The binder, a nanobody, covers a surface of the putative pre-16S rRNA nuclease from unclassified Flavobacteriales where strands lie between helices and hydrophobic side chains are mixed with charged ones. All structures and binding outcomes described here are computational predictions rather than measurements.

Target sequence: MSKVIGIDYGKKRIGIAISDIDQKIAFPLITVENNKPIEILKKIIESEKVASIVVGVPINLDGSNTDATEMCFKFHLKLKKEFPKINHFVEDERLTSKLAKRFLNQSHKKKQRGNKKNVDKISASIILENFLIGLN

Starting binder sequence: QVQLQESGGGLVQAGGSLRLSCAASGSIRRIYNVDWDRQAPGKQRELVATISRGGITFYADSVKGRFTISRDNAKNTVYLQMNSLKPEDTAVYYCNAVLKASGAPAPEYWGQGTQVTVSS

Here is the predicted structure of the unmutated complex.
């Protein structure tokens, strides 16, 4: 068994989540600035024995594309080119950022609720959790 | 065993329409993303369209507004409606799916392709 990476790809920042080796549980890992993201992912893939990457693809609640929809698909296709030996998936992200913000708002650590880096990596873990449910 | 079978190709005059189908068979638990690719003679294979599990679509610039990808989950089938066809659309069209199936060793599958020929 190998680990799965979940990605919440954004113009400025990338949220990254990772699974356990049995692909049962998703953990927020890190949020990074969107500057040479392939290099960061390459390091994680090599150190963590990653078998699959899932990229969240956002869409409006009515099913129409957002400004980010095409950007996320293009990143997914770039990852397929750069990492052809692992499996590549997309997952629906319609409410993922909303759910991540709700999770943070239920926290009693009020100063951390507005931190966009926390939202991004938690959104990535929700994307990954949805994917892992489909595997099992 | 999982198999993907394309159909619906053929010869059509420019300006015409065709509808391609990609039917998946086997013990399929879930189909994630499905792509339509095409390859013209002497050219590299290129992405035409993709559709996510939830129905989110993406198109190559060369086909936007003319082609529509859709899926019927009850039939495990993905369609490519091709309108306003041009001679430049002449190619073998392949479907590629990422899916989960009982007893399947790998998640990625390719069909054998269907020929589309658009005459002037």
């Amino acid at each position: 068994m190998s680990k799965v990476i979940g990605i919440d790809y954004g113009k400025k920042r990338i949220g990254i989540a990772i699974s356990d080796i049995d692909q049962k549980i998703a953990f927020p890992l890190i949020t990074v600035e969107n500057n040479k993201p392939i290099e960061i992912l390459k390091k994680i893939i090599e150190s963590e024995k990653v078998a699959s990457i899932v990229v969240g693809v956002p869409i409006n609640l009515d099913g129409s594309n957002t400004d980010a929809t095409e950007m996320c698909f293009k990143f997914h296709l770039k990852l397929k080119k750069e990492f052809p030996k692992i499996n590549h998936f997309v997952e629906d992200e319609r409410l993922t950022s909303k759910l991540a913000k709700r999770f943070l708002n239920q926290s009693h650590k009020k100063k951390q609720r507005g931190n966009k880096k926390n939202v991004d990596k938690i959104s990535a873990s929700i994307i990954l959790e949805n994917f892992l449910i489909g595997l099992n | 065993q999982v198999q993907l079978q394309e159909s619906g190709g053929g010869l059509v005059q420019a300006g015409g329409s065709l509808r391609l189908s990609c039917a998946a068979s086997g013990s399929i638990r879930r189909i994630y993303n499905v792509d339509w690719d095409r390859q013209a003679p002497g050219k590299q294979r290129e992405l035409v369209a993709t559709i996510s599990r939830g129905g989110i679509t993406f198109y190559a610039d060369s086909v936007k507004g003319r082609f529509t990808i859709s899926r019927d989950n009850a039939k495990n089938t993905v369609y490519l409606q091709m309108n306003s066809l041009k001679p430049e659309d002449t190619a073998v069209y392949y479907c590629n799916a990422v899916l989960k199936a009982s007893g399947a060793p790998a998640p990625e599958y390719w069909g054998q392709g269907t020929q589309v020929t658009v005459s002037s």

Numbering is sequential along each chain and follows no antibody scheme. Initially, binder CDR2 covers target Val57, Ile59 and the helix bearing Phe73, while CDR1 and CDR3 meet at target Phe89. The starting binder serves as the first working design.

The E108D design is predicted to bind far less tightly than the working design. Binder Glu108, in CDR3, has no stable target contact, and aspartate keeps its charge on a shorter side chain. The variant cannot be placed reliably on the target, which the contacts do not explain.

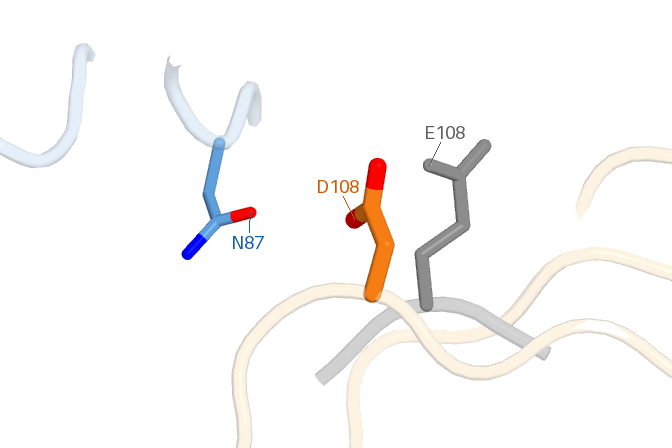
E108D is shown with target Asn87, with the old side chain in gray, the new one in orange and the target in blue. These views use one predicted model apiece and draw its polar contacts as dashes; the discussion ignores those that don't recur across predictions.

In CDR2, I56L gives what is expected to be a much worse binder. Binder Ile56 rests against target Val57, Ile59, Phe73 and Asp92. Leucine is equally large but branches farther from the backbone, and no dependable complex emerges, suggesting that shape matters in this background.

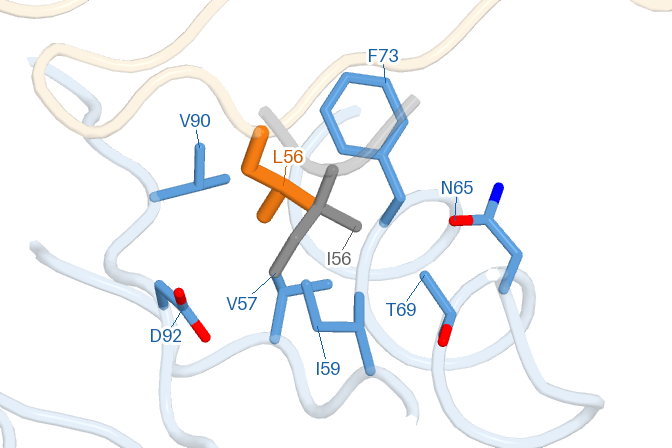
I56L is shown with target Val57, Ile59, Phe73 and Asp92.

When T50F with G54E is set against the working design, its computed binding is far inferior. In binder CDR2, Thr50 lies against target Phe73, while Gly54 makes no lasting contact. The new binding mode is unresolved. A bulky ring may crowd target Phe73, or the added acid may repel target Glu91 and Asp92.

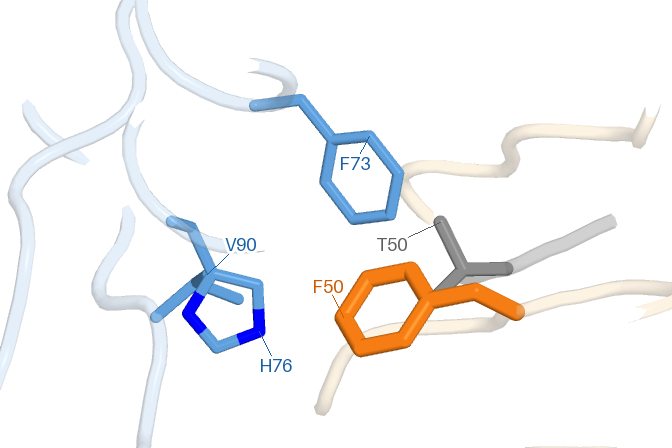
T50F is shown with target Phe73, His76 and Val90.

Swapping in A106R is predicted to leave a much weaker binder. Ala106, in binder CDR3, has no regular partner on the target, and the long, cationic arginine leaves the nanobody's placement uncertain. The contacts offer no reason.

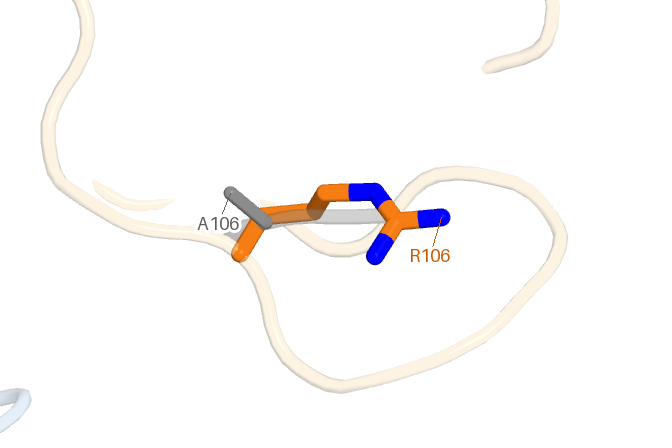
A106R is shown, with no target residue near enough to draw.

A design with R29L, R53I, G54A and P107Y is built from the working design and is modelled as by far the weaker binder. Beforehand, binder Arg29 grazes target Asn136, Arg53 forms a salt bridge with target Glu91, Gly54 is unengaged and Pro107 sits against target Asn87 and Phe89. Isoleucine cannot keep that salt bridge, but with no credible complex the cause remains open.

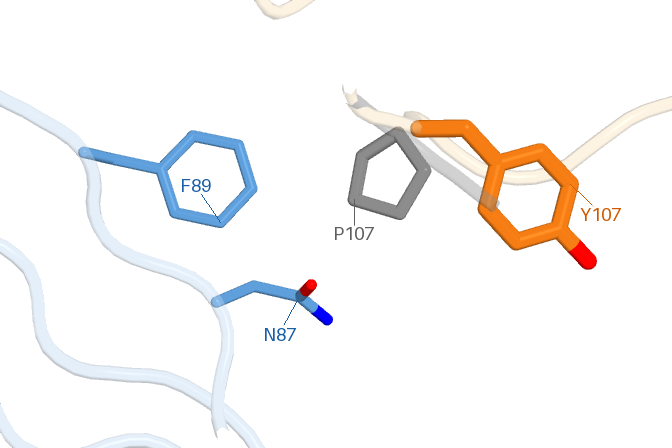
P107Y, superposed on the earlier design's pose, is shown with target Asn87 and Phe89.

The R30L and T50Y design is expected to bind far less tightly than the working design. Binder Arg30, in CDR1, contacts target Gly134, and binder Thr50 contacts target Phe73. The variant has no well-defined orientation. Tyrosine may be too large for the threonine's space, although the lost arginine could also contribute.

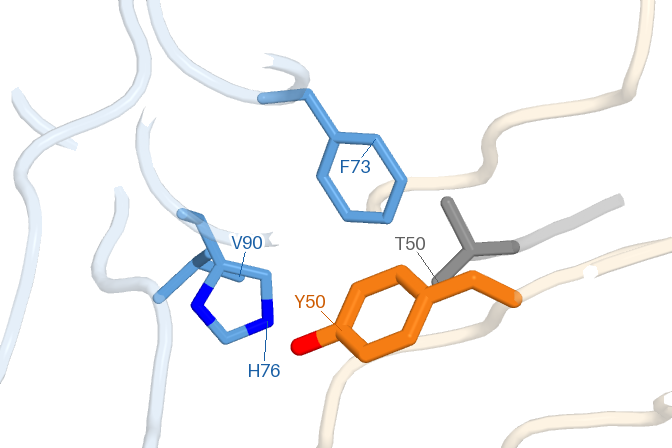
T50Y is shown with target Phe73, His76 and Val90.

Across CDR1 and CDR2, R29L with I56W yields a much worse predicted binder. Binder Arg29 only brushes target Asn136, whereas binder Ile56 fits among target Val57, Ile59, Phe73 and Asp92. Tryptophan plausibly overfills this site, though the new structure is too uncertain to show it.

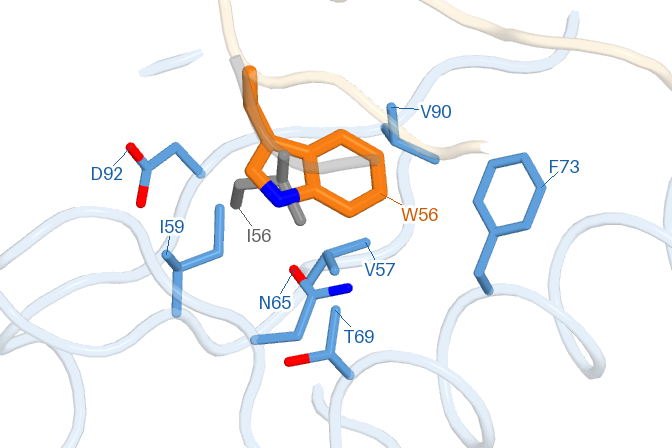
I56W is shown with target Val57, Ile59, Phe73 and Asp92.

Compared with the working design, R30F with T50Y has greatly inferior modelled binding. Aromatic rings replace the binder side chains facing target Gly134 and Phe73, and no reliable complex results. Every design with a ring at binder position 50 fares badly, consistent with crowding, but none tests it alone.

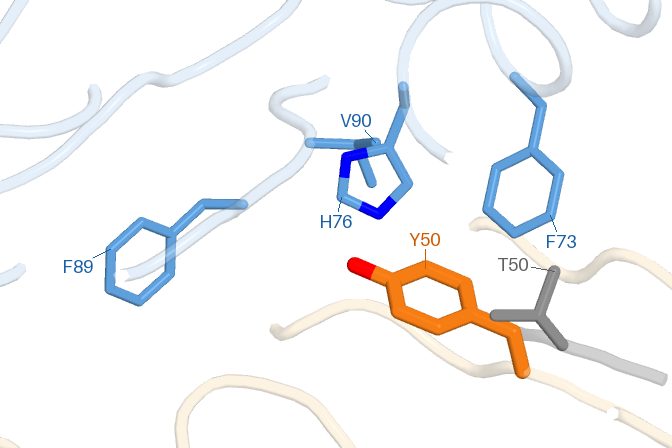
T50Y is shown with target Phe73, His76, Phe89 and Val90.

Introducing Y32F is expected to weaken binding. Tyr32, in binder CDR1, nestles against target Phe89 and Phe131. Phenylalanine keeps the ring, yet the binding mode becomes uncertain, and these packing contacts do not explain why the hydroxyl should matter.

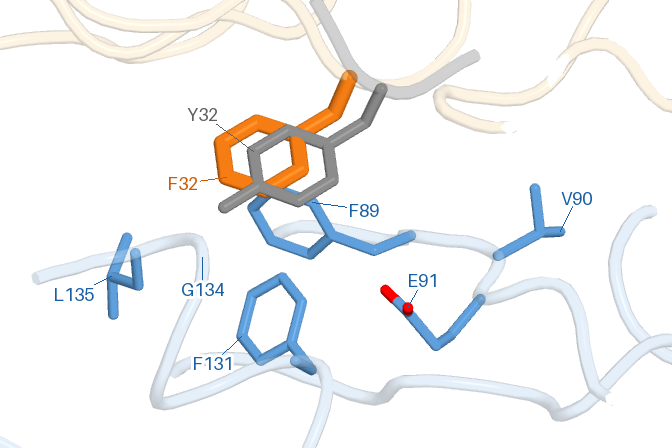
Y32F is shown with target Phe89, Glu91, Phe131 and Leu135.

The F58W design, derived from the working design, is the weaker predicted binder. Phe58, in binder CDR2, lies along the target helix at Glu70, Phe73, Lys74 and Leu77. The larger indole may fit this surface less well, although its contacts cannot be assigned.

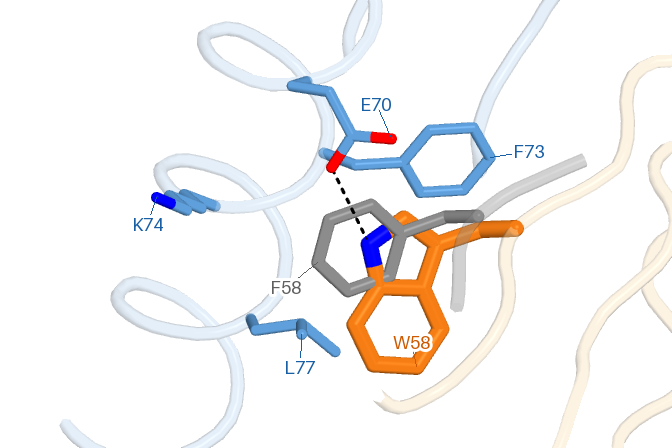
F58W is shown with target Glu70, Phe73, Lys74 and Leu77.

The design combining R29S, Y32F, G54D and F58Y is predicted to bind less tightly than the working design. Binder Arg29 and Gly54 have little or no contact, while the rings at 32 and 58 meet target Phe89 and Phe73, respectively. No trustworthy complex is obtained. Y32F is unfavorable alone and may contribute here.

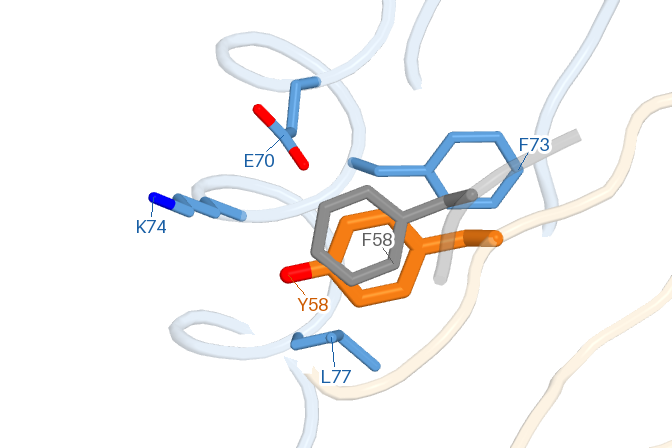
F58Y is shown with target Glu70, Phe73, Lys74 and Leu77.

Spanning all three CDRs, N33D, I56L, F58Y and E108D give a better predicted binder, which becomes the working design. Binder Asp33 keeps the hydrogen bond to the target Val90 backbone and shifts its packing from Val90 to Phe89. Binder Leu56 retains target Val57, Ile59 and Asp92 but leaves Phe73. Binder Tyr58 stays on the helix without target Lys74, and binder Asp108 grazes target Asn87.

Elsewhere, binder Tyr32 trades target Phe131 for Leu135, and binder Arg53 packs against target Gly134 in place of binder Arg30, also bonding to its backbone. Binder Thr57 loses its backbone hydrogen bond to target Asn65. Since I56L and E108D are each strongly unfavorable alone, the replacements appear to depend on one another, and none can take sole credit.

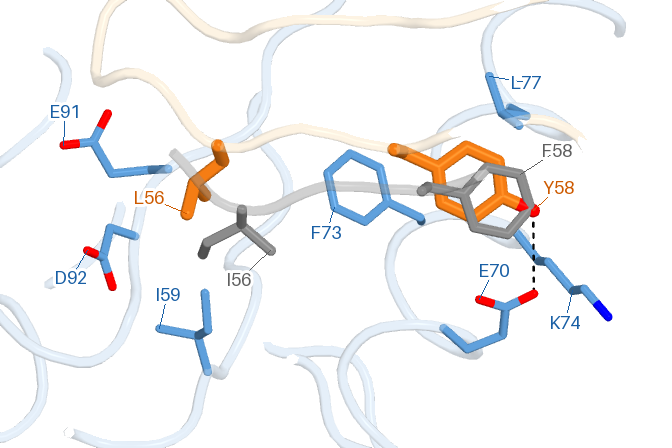
I56L and F58Y are shown with target Ile59, Glu70, Phe73, Leu77 and Asp92.

Set against this working design, D35S with K100L shows far inferior computed binding. Binder Asp35 forms a salt bridge with target Lys80, while Lys100, in binder CDR3, skims target Leu135 and Asn136. The variant cannot be positioned with confidence. Losing the charge pair to neutral serine is a plausible cause, though it is not isolated.

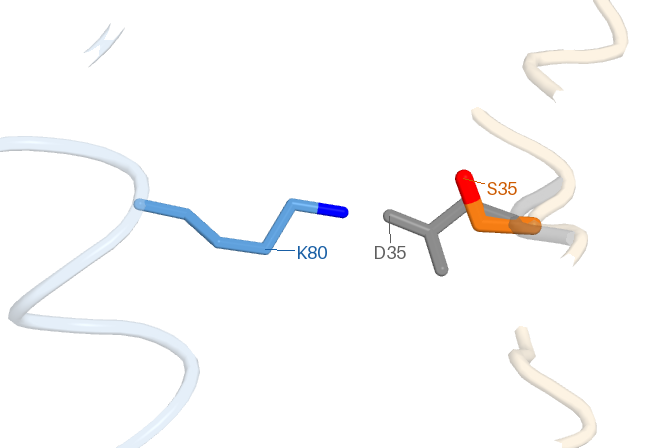
D35S, superposed on the earlier design's pose, is shown with target Lys80.

Swapping in D33N, S52T, L56V and Y58F is expected to weaken binding greatly. Binder positions 33 and 58, facing target Val90 and the Phe73 helix, revert to their starting residues. Binder Ser52, at the edge of target Val90, gains a methyl group, and the shorter valine at 56 may not reach target Val57 and Ile59. The complex is ill-defined, and these effects cannot be separated.

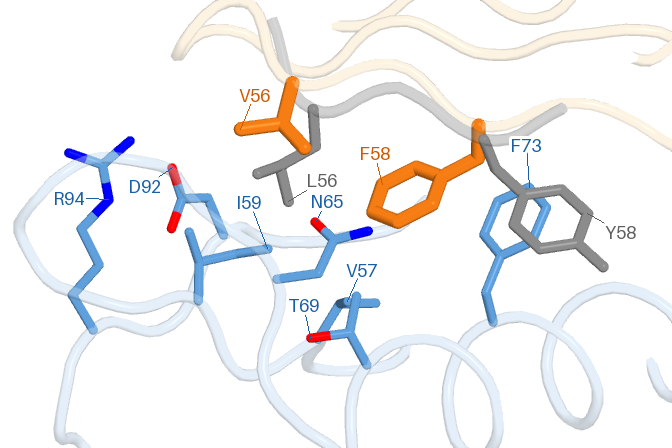
Y58F and L56V are shown with target Val57, Ile59, Phe73 and Asp92.

The R30Y design is built from the working design and is modelled as the weaker binder. Binder Arg30 by now hydrogen-bonds to the backbone of target Gly134 and Asn136, whereas tyrosine holds no persistent contact. A flexible side chain with several hydrogen-bond donors probably suits this end of the target chain better.

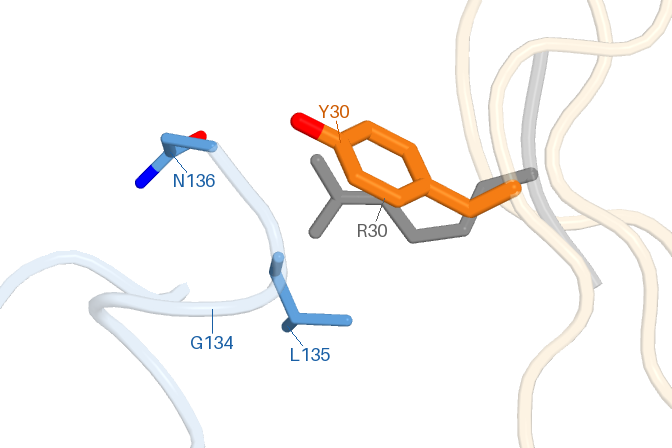
R30Y is shown with target Gly134, Leu135 and Asn136.

The G54Q design is predicted to bind far more tightly than the working design and is carried forward. Where binder Gly54 has no partner, glutamine hydrogen-bonds to target Glu91 and the Asp92 backbone, and packs against Asp92. Its neutral amide seems well suited to this acidic patch, donating hydrogen bonds without charge repulsion. Binder Arg53 releases target Gly134, while binder Pro105 gains contacts with target Asn87, Phe89 and Leu135.

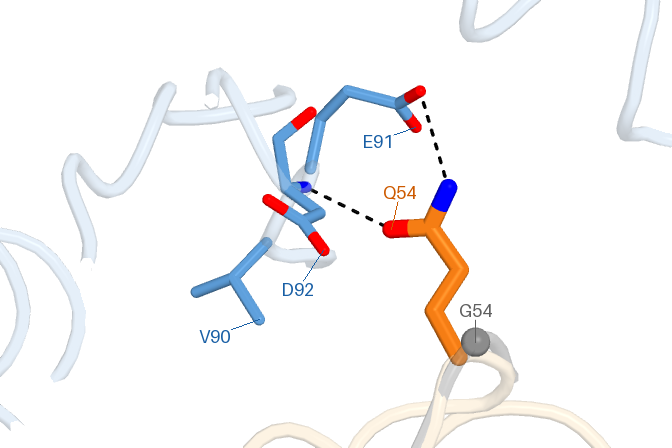
G54Q is shown with target Val90, Glu91 and Asp92.

In CDR3, A106R with P107G gives a better predicted binder, and both replacements are kept. Binder Ala106 and Pro107 only brush target Asn87, as does the new Gly107. Binder Arg106 hydrogen-bonds to target Gln23, bonds through its backbone to target Asn87 and lies against target Leu135, while binder Pro105 loses its new contacts. A106R alone is strongly unfavorable in the starting binder, so glycine's flexibility or the intervening replacements may allow this arrangement.

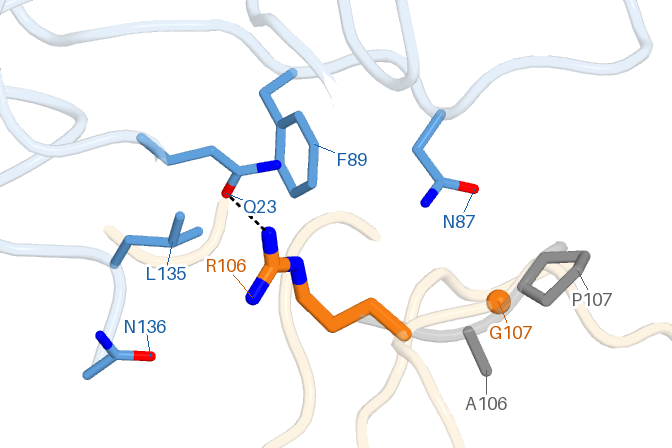
A106R and P107G are shown with target Gln23, Asn87, Phe89 and Leu135.

When R30W, Y32W, Y58W and D108K are together set against the working design, computed binding is far inferior. Binder Trp30 exchanges arginine's hydrogen bonds to the target backbone for packing against target Leu135. Binder Trp32 covers more surface but loses a hydrogen bond to the target Leu135 backbone, and binder Trp58 gains one to target Glu70. Binder Lys108 brings a positive charge near target Lys80. Binder Arg53 also loses its salt bridge to target Glu91, and Arg106 its bond to target Asn87. The added aromatic surface apparently cannot offset the polar losses and repulsion.

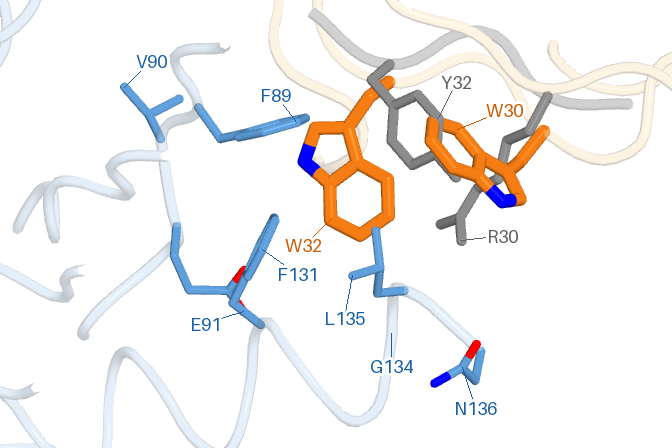
Y32W and R30W are shown with target Phe89, Phe131, Gly134 and Leu135.

The best design overall carries N33D, G54Q, I56L, F58Y, A106R, P107G and E108D. It has a confidently modelled interface and is predicted to bind far better than the starting binder.

Final binder sequence: QVQLQESGGGLVQAGGSLRLSCAASGSIRRIYDVDWDRQAPGKQRELVATISRQGLTYYADSVKGRFTISRDNAKNTVYLQMNSLKPEDTAVYYCNAVLKASGAPRGDYWGQGTQVTVSS

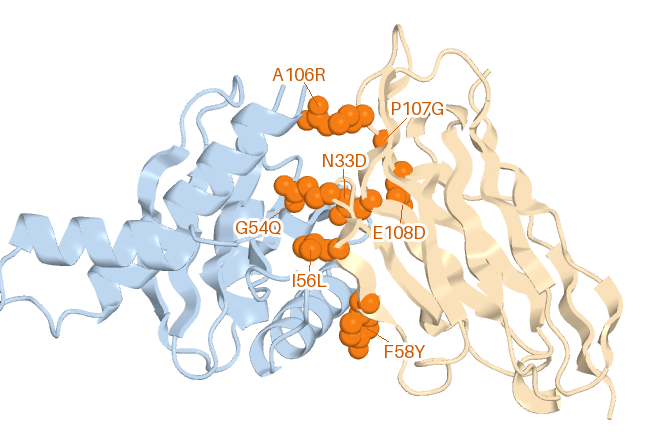
The final complex is shown with the target in pale blue, the binder in pale orange and the side chains that differ from the start as orange spheres.

The predictions favor moderately sized binder side chains over the target's hydrophobic patches: Tyr32 and Val98 on target Phe89, Leu47, Thr50 and Tyr58 on the helix bearing target Phe73 and Leu77, and Leu56 on target Val57 and Ile59. Around these, they favor salt bridges from binder Asp35, Arg53 and Lys64 to target Lys80, Glu91 and Glu70, respectively. Hydrogen bonds complete the interface, from binder Arg30 to the target's terminal backbone, Asp33 to target Val90, and Arg106 to target Gln23 and Asn87. The clearest single gain is a neutral amide at binder position 54, facing target Glu91 and Asp92.

The predictions disfavor designs with tryptophan at binder positions 30, 32, 56 or 58, a ring at 50, an acid at 54, lysine at 108, or the loss of Arg30 or a salt bridge, although most of these occur only in combination. Binder Leu56, Arg106 and Asp108 are favored only alongside other replacements, so a replacement that fares poorly alone can still belong in a better predicted binder.